User: How does this starting minibinder sit on its target, an 8-oxo-dGTPase from Bacillota?

Target: MQVIFYEFDVIDDEKLNFAVILTQYNDQWIYVKHKERQTWEIPGGRREPNESIENTARRELYEETGALTYNLSPLCVYSVKRGIDDESYGALYYSEVLELGPLPSVSEIGEIRIMQGLPSELTYPAIQPELYNKGLDKLYFRENK

Starting design: MKIVKDLAKLLLKLEGVEHVSVNDIEDDIIITPFGRANKDTEIYGKIVLDKDLKLEIKENIGIKDLDKVVEEIKKKFQ

In silico complex, binder last:
Amino acid sequence: MQVIFYEFDVIDDEKLNFAVILTQYNDQWIYVKHKERQTWEIPGGRREPNESIENTARRELYEETGALTYNLSPLCVYSVKRGIDDESYGALYYSEVLELGPLPSVSEIGEIRIMQGLPSELTYPAIQPELYNKGLDKLYFRENK
Amino acid sequence: MKIVKDLAKLLLKLEGVEHVSVNDIEDDIIITPFGRANKDTEIYGKIVLDKDLKLEIKENIGIKDLDKVVEEIKKKFQ
């Protein structure tokens, strides 16, 4: 299994089927736990038919965290390669949440956690630390010109 | 920024509006309310606040009274 990173516009938009949002609130990171799981994840989800990848990010952010007011910016594209013929693509976003509300009633998320760093019990431990670390690198570059 | 915060607060009170994205794009601030009229029908708008603090509605798909909220904010901030 391998995580590979790309700049935006290198990968055809139609291939982007997931949005993952590194989400900050009060200088801490939001993680989510699905009702049927015992592990934590970076907010995100699958693109729906006829939905832009950016709107996937907006929708998943609201649905999974209850974010009411927020900004949203792209960081990069990533792929997860599990074999020669098994590669999937997603977009990595950053959001700063300005107003956080309750989880929507239709949410599949049972709990959120707001903390520094990464939680120890990750649903995708081979993938999500790579996304987190790459996202931090991208944000550092933006802040330092 | 108080004008954006107040605008977002009023937008969230509009029928069907669930969340608001706020993004700086060049010298403009783009305010985008999103929500649903029903389970299958999304609604959204696009409001631009330019560098001179002028508010303008660029798009409105299904948000009732969006113009009234924007006018209320304009009056408040002149």
């Amino acid at each position: 299994m391998q995580v590979i990173f790309y700049e935006f516009d290198v990968i055809d938009d139609e291939k982007l089927n997931f949005a993952v949002i590194l989400t900050q609130y009060n200088d801490q990171w939001i993680y989510v736990k699905h009702k049927e799981r015992q592990t934590w994840e970076i907010p995100g989800g699958r693109r729906e038919p006829n939905e832009s990848i950016e709107n996937t990010a907006r929708r998943e952010l609201y649905e999974e965290t209850g974010a009411l007011t927020y900004n949203l910016s792209p960081l990069c594209v990533y792929s997860v390669k599990r074999g020669i013929d098994d590669e999937s693509y997603g977009a990595l976003y950053y959001s700063e949440v300005l107003e956080l509300g309750p989880l929507p009633s239709v949410s599949e998320i049972g709990e959120i956690r707001i903390m520094q760093g990464l939680p120890s019990e990750l649903t995708y431990p081979a993938i999500q630390p790579e996304l987190y670390n790459k996202g931090l690198d991208k944000l550092y570059f933006r802040e330092n010109k | 920024m108080k004008i954006v915060k107040d605008l977002a607060k009023l937008l969230l009170k509009l029928e069907g509006v669930e969340h608001v994205s706020v993004n700086d794009i060049e010298d403009d601030i783009i305010i985008t309310p999103f929500g649903r009229a029903n389970k299958d029908t999304e609604i959204y708008g696009k409001i631009v606040l330019d560098k001179d603090l002028k508010l303008e509605i660029k798009e409105n798909i299904g948000i009732k009274d969006l113009d009234k909220v924007v006018e209320e904010i304009k009056k408040k901030f002149q």

Expert: Every structure and binding outcome here is a computational prediction, not a measurement. The binder's first strand pairs with a target strand, Val20 forming backbone hydrogen bonds with target Leu68 and Tyr70, and Val22 with Tyr70. Binder Glu18, His19, Ser21 and second-strand Phe34 meet the neighboring target helix. Each trial modifies the parent sequence, the best design so far.

User: What does S21Y+F34W do?

Expert: Binder Ser21 hydrogen-bonds to target Arg58 and touches Tyr70; Phe34 rests on target Asn55 and Arg58. The pair is predicted to impair binding greatly. Tyr21 touches both of serine's partners without the hydrogen bond, while Trp34 only grazes Asn55. Either loss could matter.

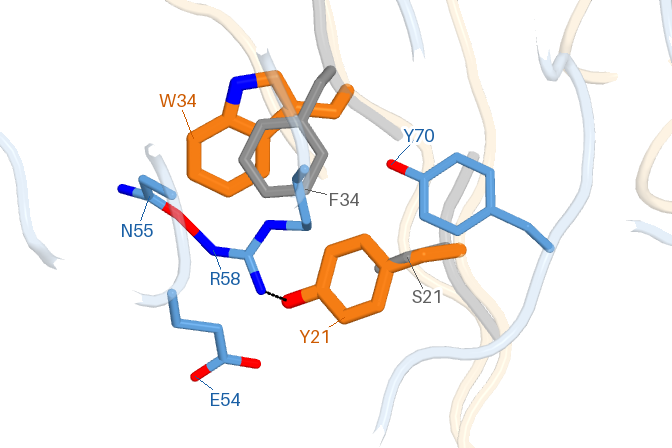
S21Y+F34W near target Asn55, Arg58 and Tyr70, with old side chains gray, new ones orange and target residues blue. Throughout, dashed lines are the polar contacts of just the one model drawn; the text follows the consensus of the predictions, so the two can differ.

User: And V20M+S21W?

Expert: Binder Val20 pairs with the target backbone, and Ser21 bonds to target Arg58. This variant is far less likely to bind, by the model. Met20 adds target Thr69, and Trp21 spreads over target Arg58, Tyr70, Asn71 and Leu72 without serine's bond. Bulk may suit this stretch poorly.

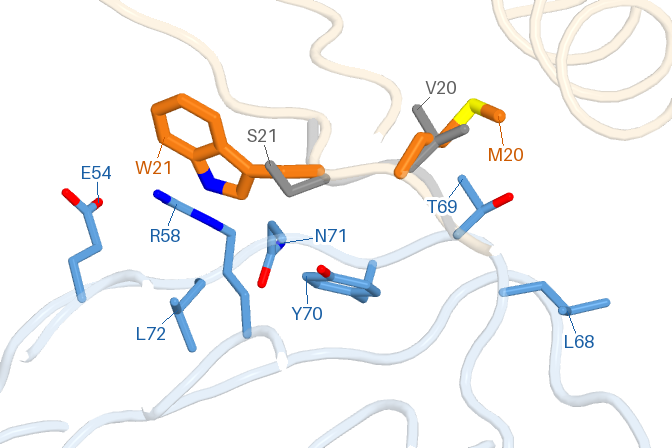
V20M+S21W beside target Arg58 and Leu68 through Leu72.

User: What about H19A+V22F?

Expert: Binder His19 lies against target Arg58, Tyr62, Leu68 and Tyr70, hydrogen-bonding to Tyr70; Val22 contributes backbone pairing. Predicted binding is severely impaired. The binder shifts, and Ala19 keeps only Leu68, although Phe22 gains target Asn71, Leu72 and Leu98. Losing histidine's contacts is a plausible cause, though not isolated.

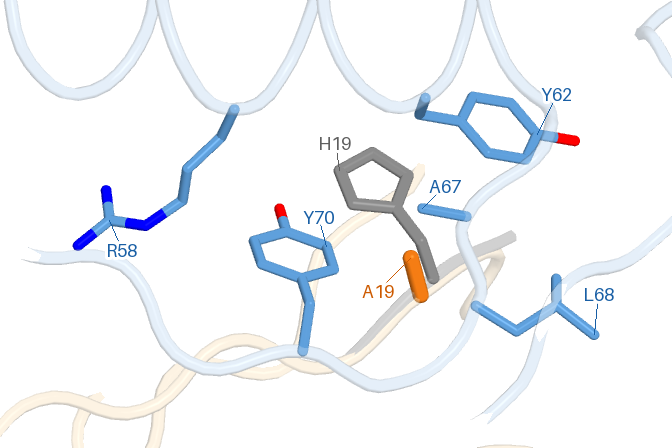
H19A among target Arg58, Tyr62, Leu68 and Tyr70.

User: How does V20T+S21K fare?

Expert: Binder Val20 pairs with target Leu68 and Tyr70, while Ser21 meets target Arg58 and Tyr70. The model makes binding less likely. Thr20 preserves the pairing; Lys21 trades the Arg58 bond for a salt bridge to target Glu54, perhaps a poor exchange.

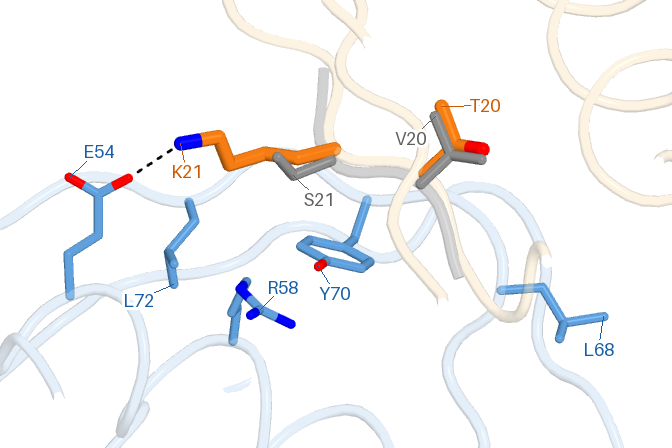
V20T+S21K with target Glu54, Arg58, Leu68 and Tyr70.

User: What happens with N23Y?

Expert: Binder Asn23 hydrogen-bonds to the backbone of target Leu72. This replacement is predicted to impair binding sharply. Tyr23 lies across target Leu72, Ser73 and Pro74, and binder Val22 gains a backbone bond. Apparently neither makes up for asparagine's short polar link.

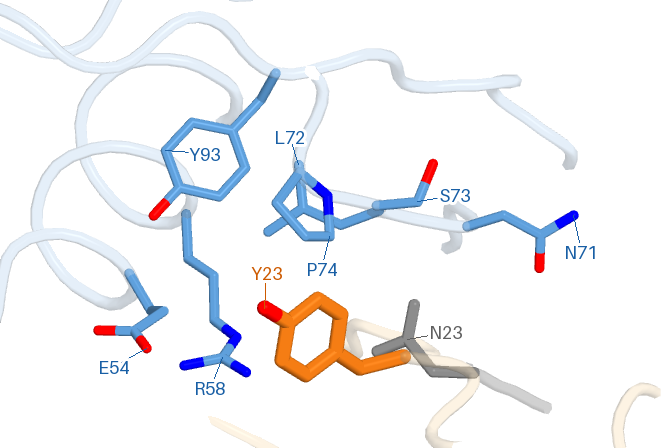
N23Y near target Leu72, Ser73 and Pro74.

User: And E18Q?

Expert: Binder Glu18 leans on target Tyr62. Glutamine is predicted to improve binding, so E18Q enters the parent sequence. Gln18 keeps that contact, and binder Leu12 now reaches target Leu68. A neutral amide may be easier than a carboxylate to shield from water against the ring.

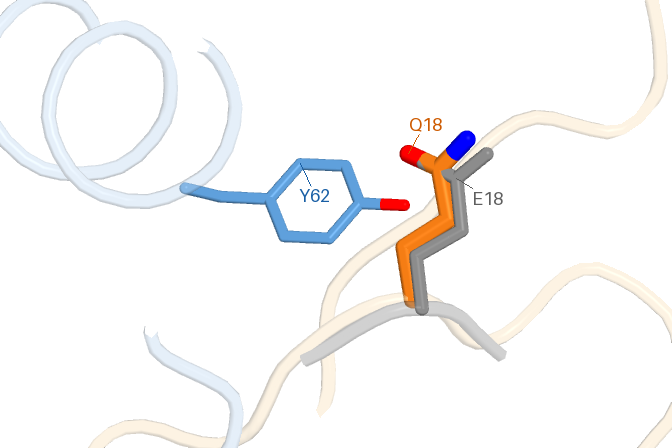
E18Q beside target Tyr62.

User: What does H19P do?

Expert: Binder His19 spans the target's helix and strand, bonding to Tyr70. With proline, modelled binding becomes much less likely. Pro19 touches target Tyr62, Leu68 and Tyr70 but loses Arg58 and the hydrogen bond. That loss, or proline's poor fit in strands, probably outweighs a new bond from binder Gln18 to Tyr62.

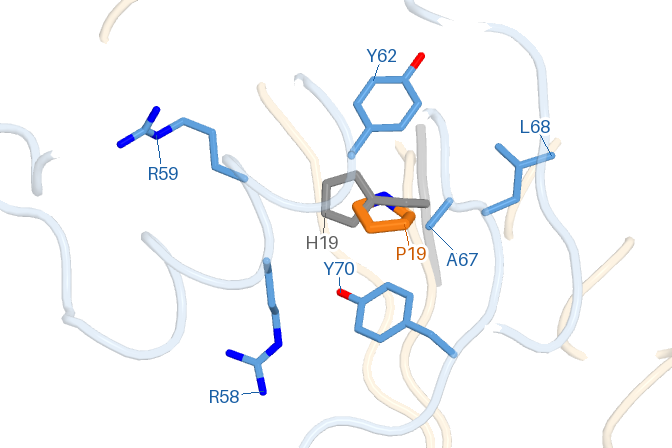
H19P among target Arg58, Tyr62, Leu68 and Tyr70.

User: What about R36Y+E42N, on the second and third strands?

Expert: Binder Arg36 brushes target Glu48 and Arg59, and Glu42 sits near the similarly charged target Glu51. The pair is predicted to impair binding. Tyr36 skims Arg59, and Asn42 has no lasting partner. Removing a repulsion might have helped, so the contacts leave this unexplained.

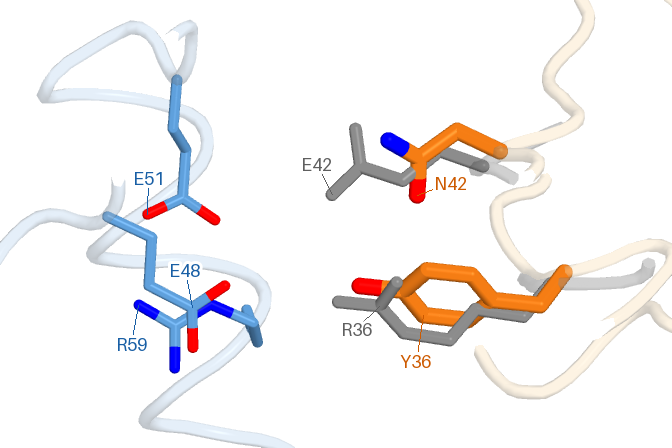
R36Y+E42N near target Glu48, Glu51 and Arg59.

User: And H19D?

Expert: Binder His19 nestles among target Arg58, Tyr62, Leu68 and Tyr70. Aspartate leaves the design far less likely to bind, by the model. No reliable placement emerges, so new contacts are unknown. Partly burying a charge here may be costly.

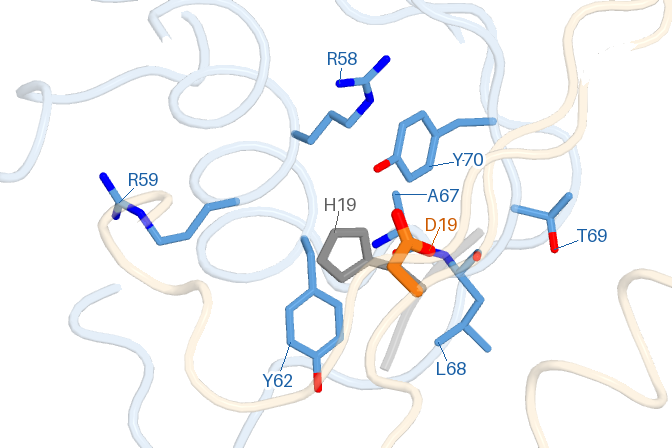
H19D overlaid on the parent's pose, near target Arg58, Tyr62 and Tyr70.

User: How does V20F+S21D fare?

Expert: Binder Val20 supplies backbone pairing, and Ser21 touches only target Tyr70 in the current parent sequence. A large impairment of binding is predicted. Phe20 adds target Thr69; Asp21 forms a salt bridge with target Arg58 but approaches target Glu54. Charge repulsion or phenylalanine's bulk could be responsible.

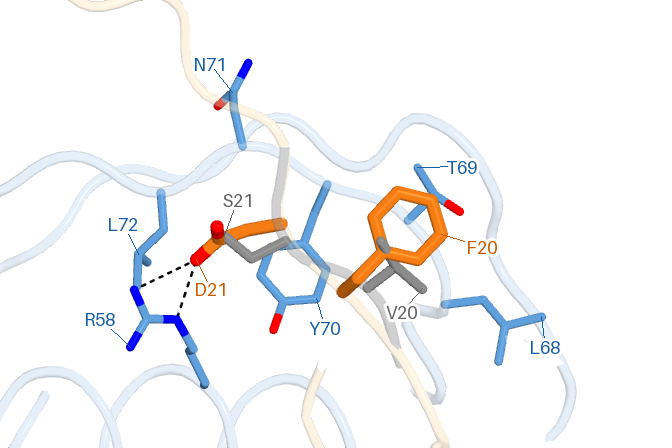
V20F+S21D with target Arg58, Thr69 and Tyr70.

User: What about V22W+N23W?

Expert: Binder Val22 pairs with target Tyr70; Asn23 touches target Asn71 and bonds to Leu72. Predicted binding is essentially unchanged, and the parent sequence stays. Trp22 adds target Thr69, Asn71, Leu98 and a backbone bond to Leu72, while Trp23 meets target Glu54, Pro74 and Tyr93. These gains may offset asparagine's lost bond.

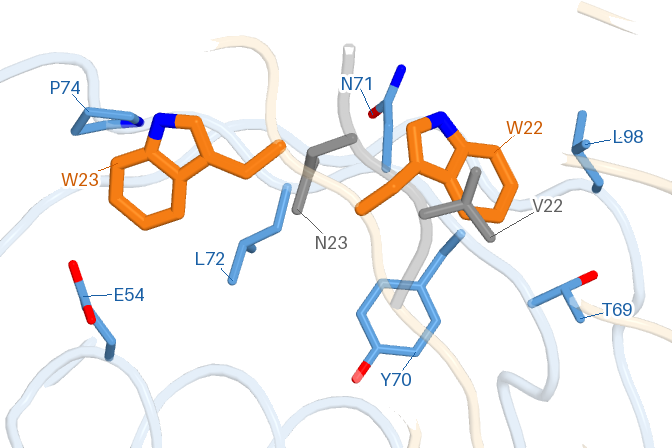
V22W+N23W near target Glu54, Asn71, Pro74 and Leu98.

User: And H19V?

Expert: Binder His19 offers both a packing ring and a hydrogen bond to target Tyr70. Valine is predicted to impair binding heavily. The binder adopts another pose, with Val19 touching only Tyr70. Valine suits strands, but its inability to make that bond may matter more.

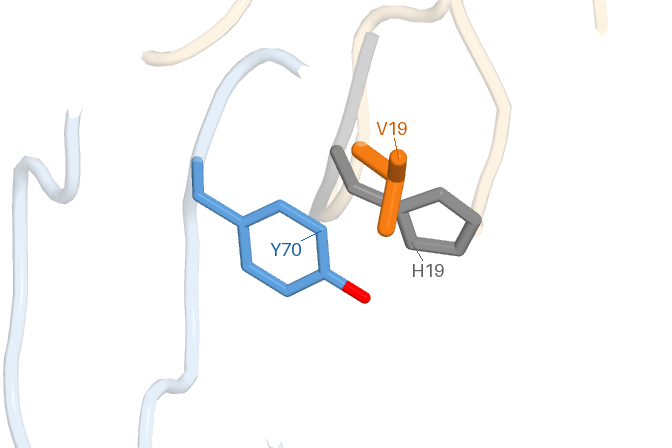
H19V beside target Tyr70, with the old binder overlaid on the new pose.

User: What does V20L+N23W do?

Expert: Binder Val20 and Asn23 both hydrogen-bond to the target strand's backbone. By the model, binding is much less likely. Leu20 adds target Thr69, while Trp23 touches target Ser73 and Pro74 without the Leu72 bond. That loss may go uncompensated without binder Trp22, or leucine may fit poorly.

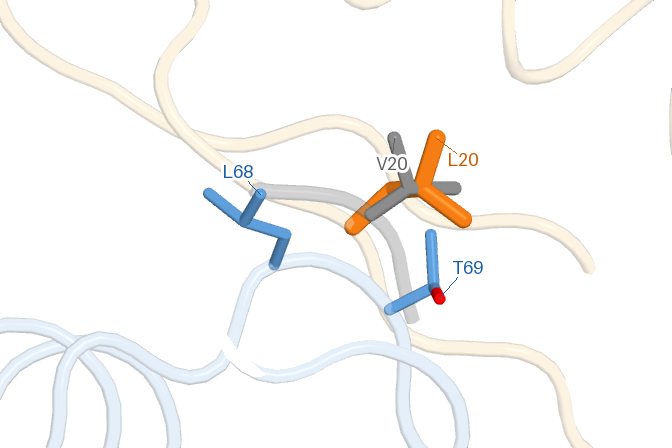
V20L beside target Leu68 and Thr69.

User: What happens with Q18F?

Expert: Binder Gln18 rests against target Tyr62. Phenylalanine is predicted to impair binding. Phe18 touches the same residue, so the contacts offer no clear explanation.

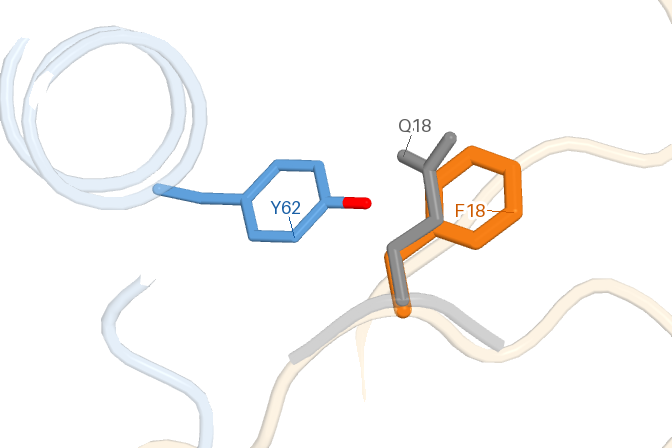
Q18F beside target Tyr62.

User: And Q18F+H19S?

Expert: Binder Gln18 and His19 share target Tyr62, with histidine also touching Arg58, Leu68 and Tyr70. This combination is far less likely to bind, by the model, and its position is uncertain. It fares worse than Q18F alone, suggesting that histidine matters in this background.

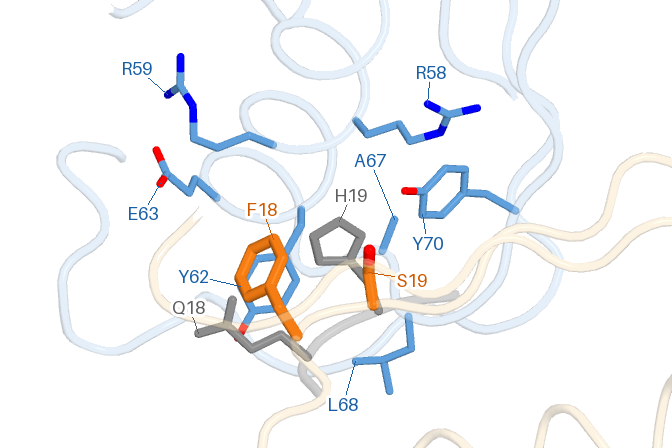
Q18F+H19S overlaid on the parent's pose, near target Arg58, Tyr62 and Tyr70.

User: How does Q18S+S21P fare?

Expert: Binder Gln18 touches target Tyr62, and Ser21 touches target Tyr70. The prediction is impaired binding. Both contacts persist and Pro21 adds target Arg58, but binder Val20 loses its backbone bond to Tyr70. Proline may distort the pairing, though its effect is not isolated.

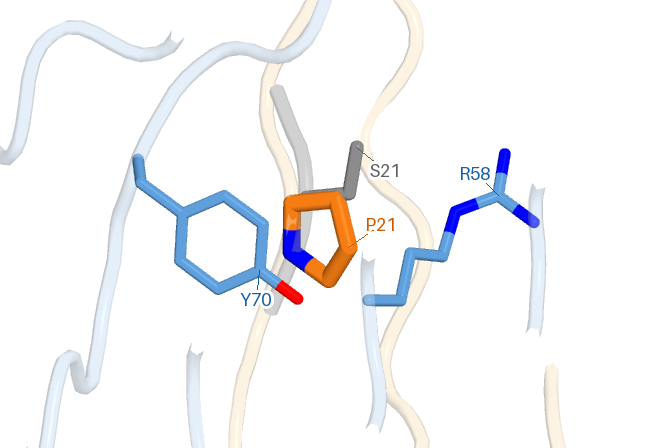
S21P near target Arg58 and Tyr70.

User: What about H19S+N23D?

Expert: Binder His19 contacts target Arg58, Tyr62, Leu68 and Tyr70; Asn23 contacts target Asn71 and Leu72. Together these replacements are predicted to improve binding, and both join the parent sequence. Ser19 keeps Leu68 and the Tyr70 hydrogen bond, while Asp23 keeps Asn71 and the Leu72 bond. Binder Thr32 gains Arg58, and Phe34 gains target Asn55 and Arg59. A smaller residue 19 may let the second strand approach the helix, but serine fared badly beside binder Phe18, so neither replacement earns the credit alone.

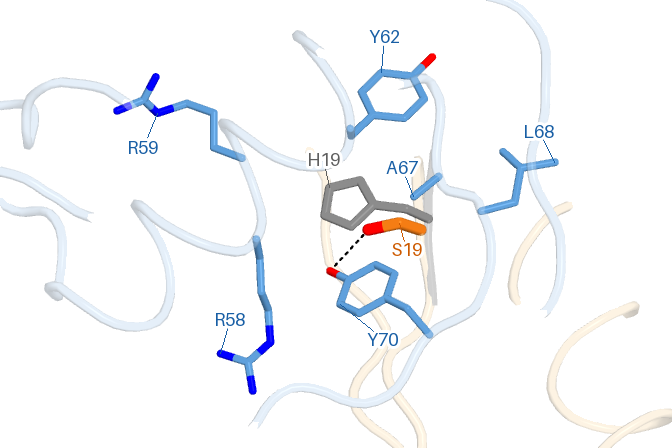
H19S among target Arg58, Tyr62, Leu68 and Tyr70.

User: Which design is best overall?

Expert: The one carrying E18Q+H19S+N23D: MKIVKDLAKLLLKLEGVQSVSVDDIEDDIIITPFGRANKDTEIYGKIVLDKDLKLEIKENIGIKDLDKVVEEIKKKFQ

It is far more likely to bind than the start, by the model, and its interface is predicted with confidence.

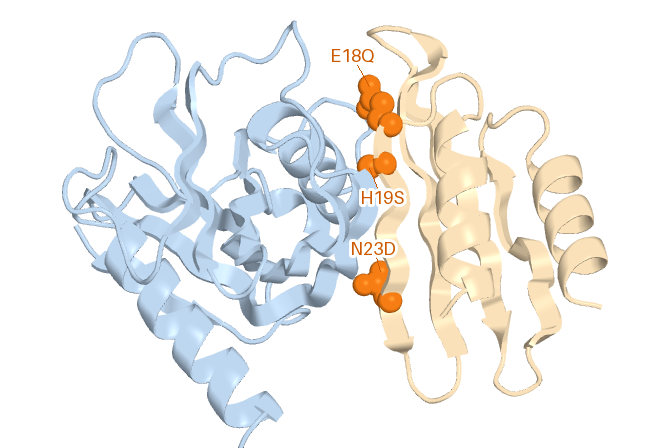
The final complex, with the target pale blue, the binder pale orange and the E18Q+H19S+N23D side chains as orange spheres.

User: What does this target want from a binder?

Expert: The predictions favor a strand whose positions 20 and 22 pair with the backbone of target Leu68 and Tyr70. Valine serves at both. Every variant enlarging binder position 20 or replacing Ser21 fares worse, though always with another replacement present.

Around that pairing, they favor polar binder side chains: neutral glutamine at 18 against target Tyr62; a hydrogen-bonding partner for target Tyr70 at 19, either histidine or, alongside Gln18 and Asp23, serine; and asparagine or aspartate at 23 for the backbone of target Leu72. Binder Thr32 and Phe34 cover the target helix, while Arg36 and Glu42 end up in salt bridges with target Glu48 and Arg59, respectively, despite like charges nearby.

The predictions disfavor proline in the pairing strand, phenylalanine at 18, aspartate or valine at 19, and trading short hydrogen-bonding side chains for large rings merely to touch more of the target.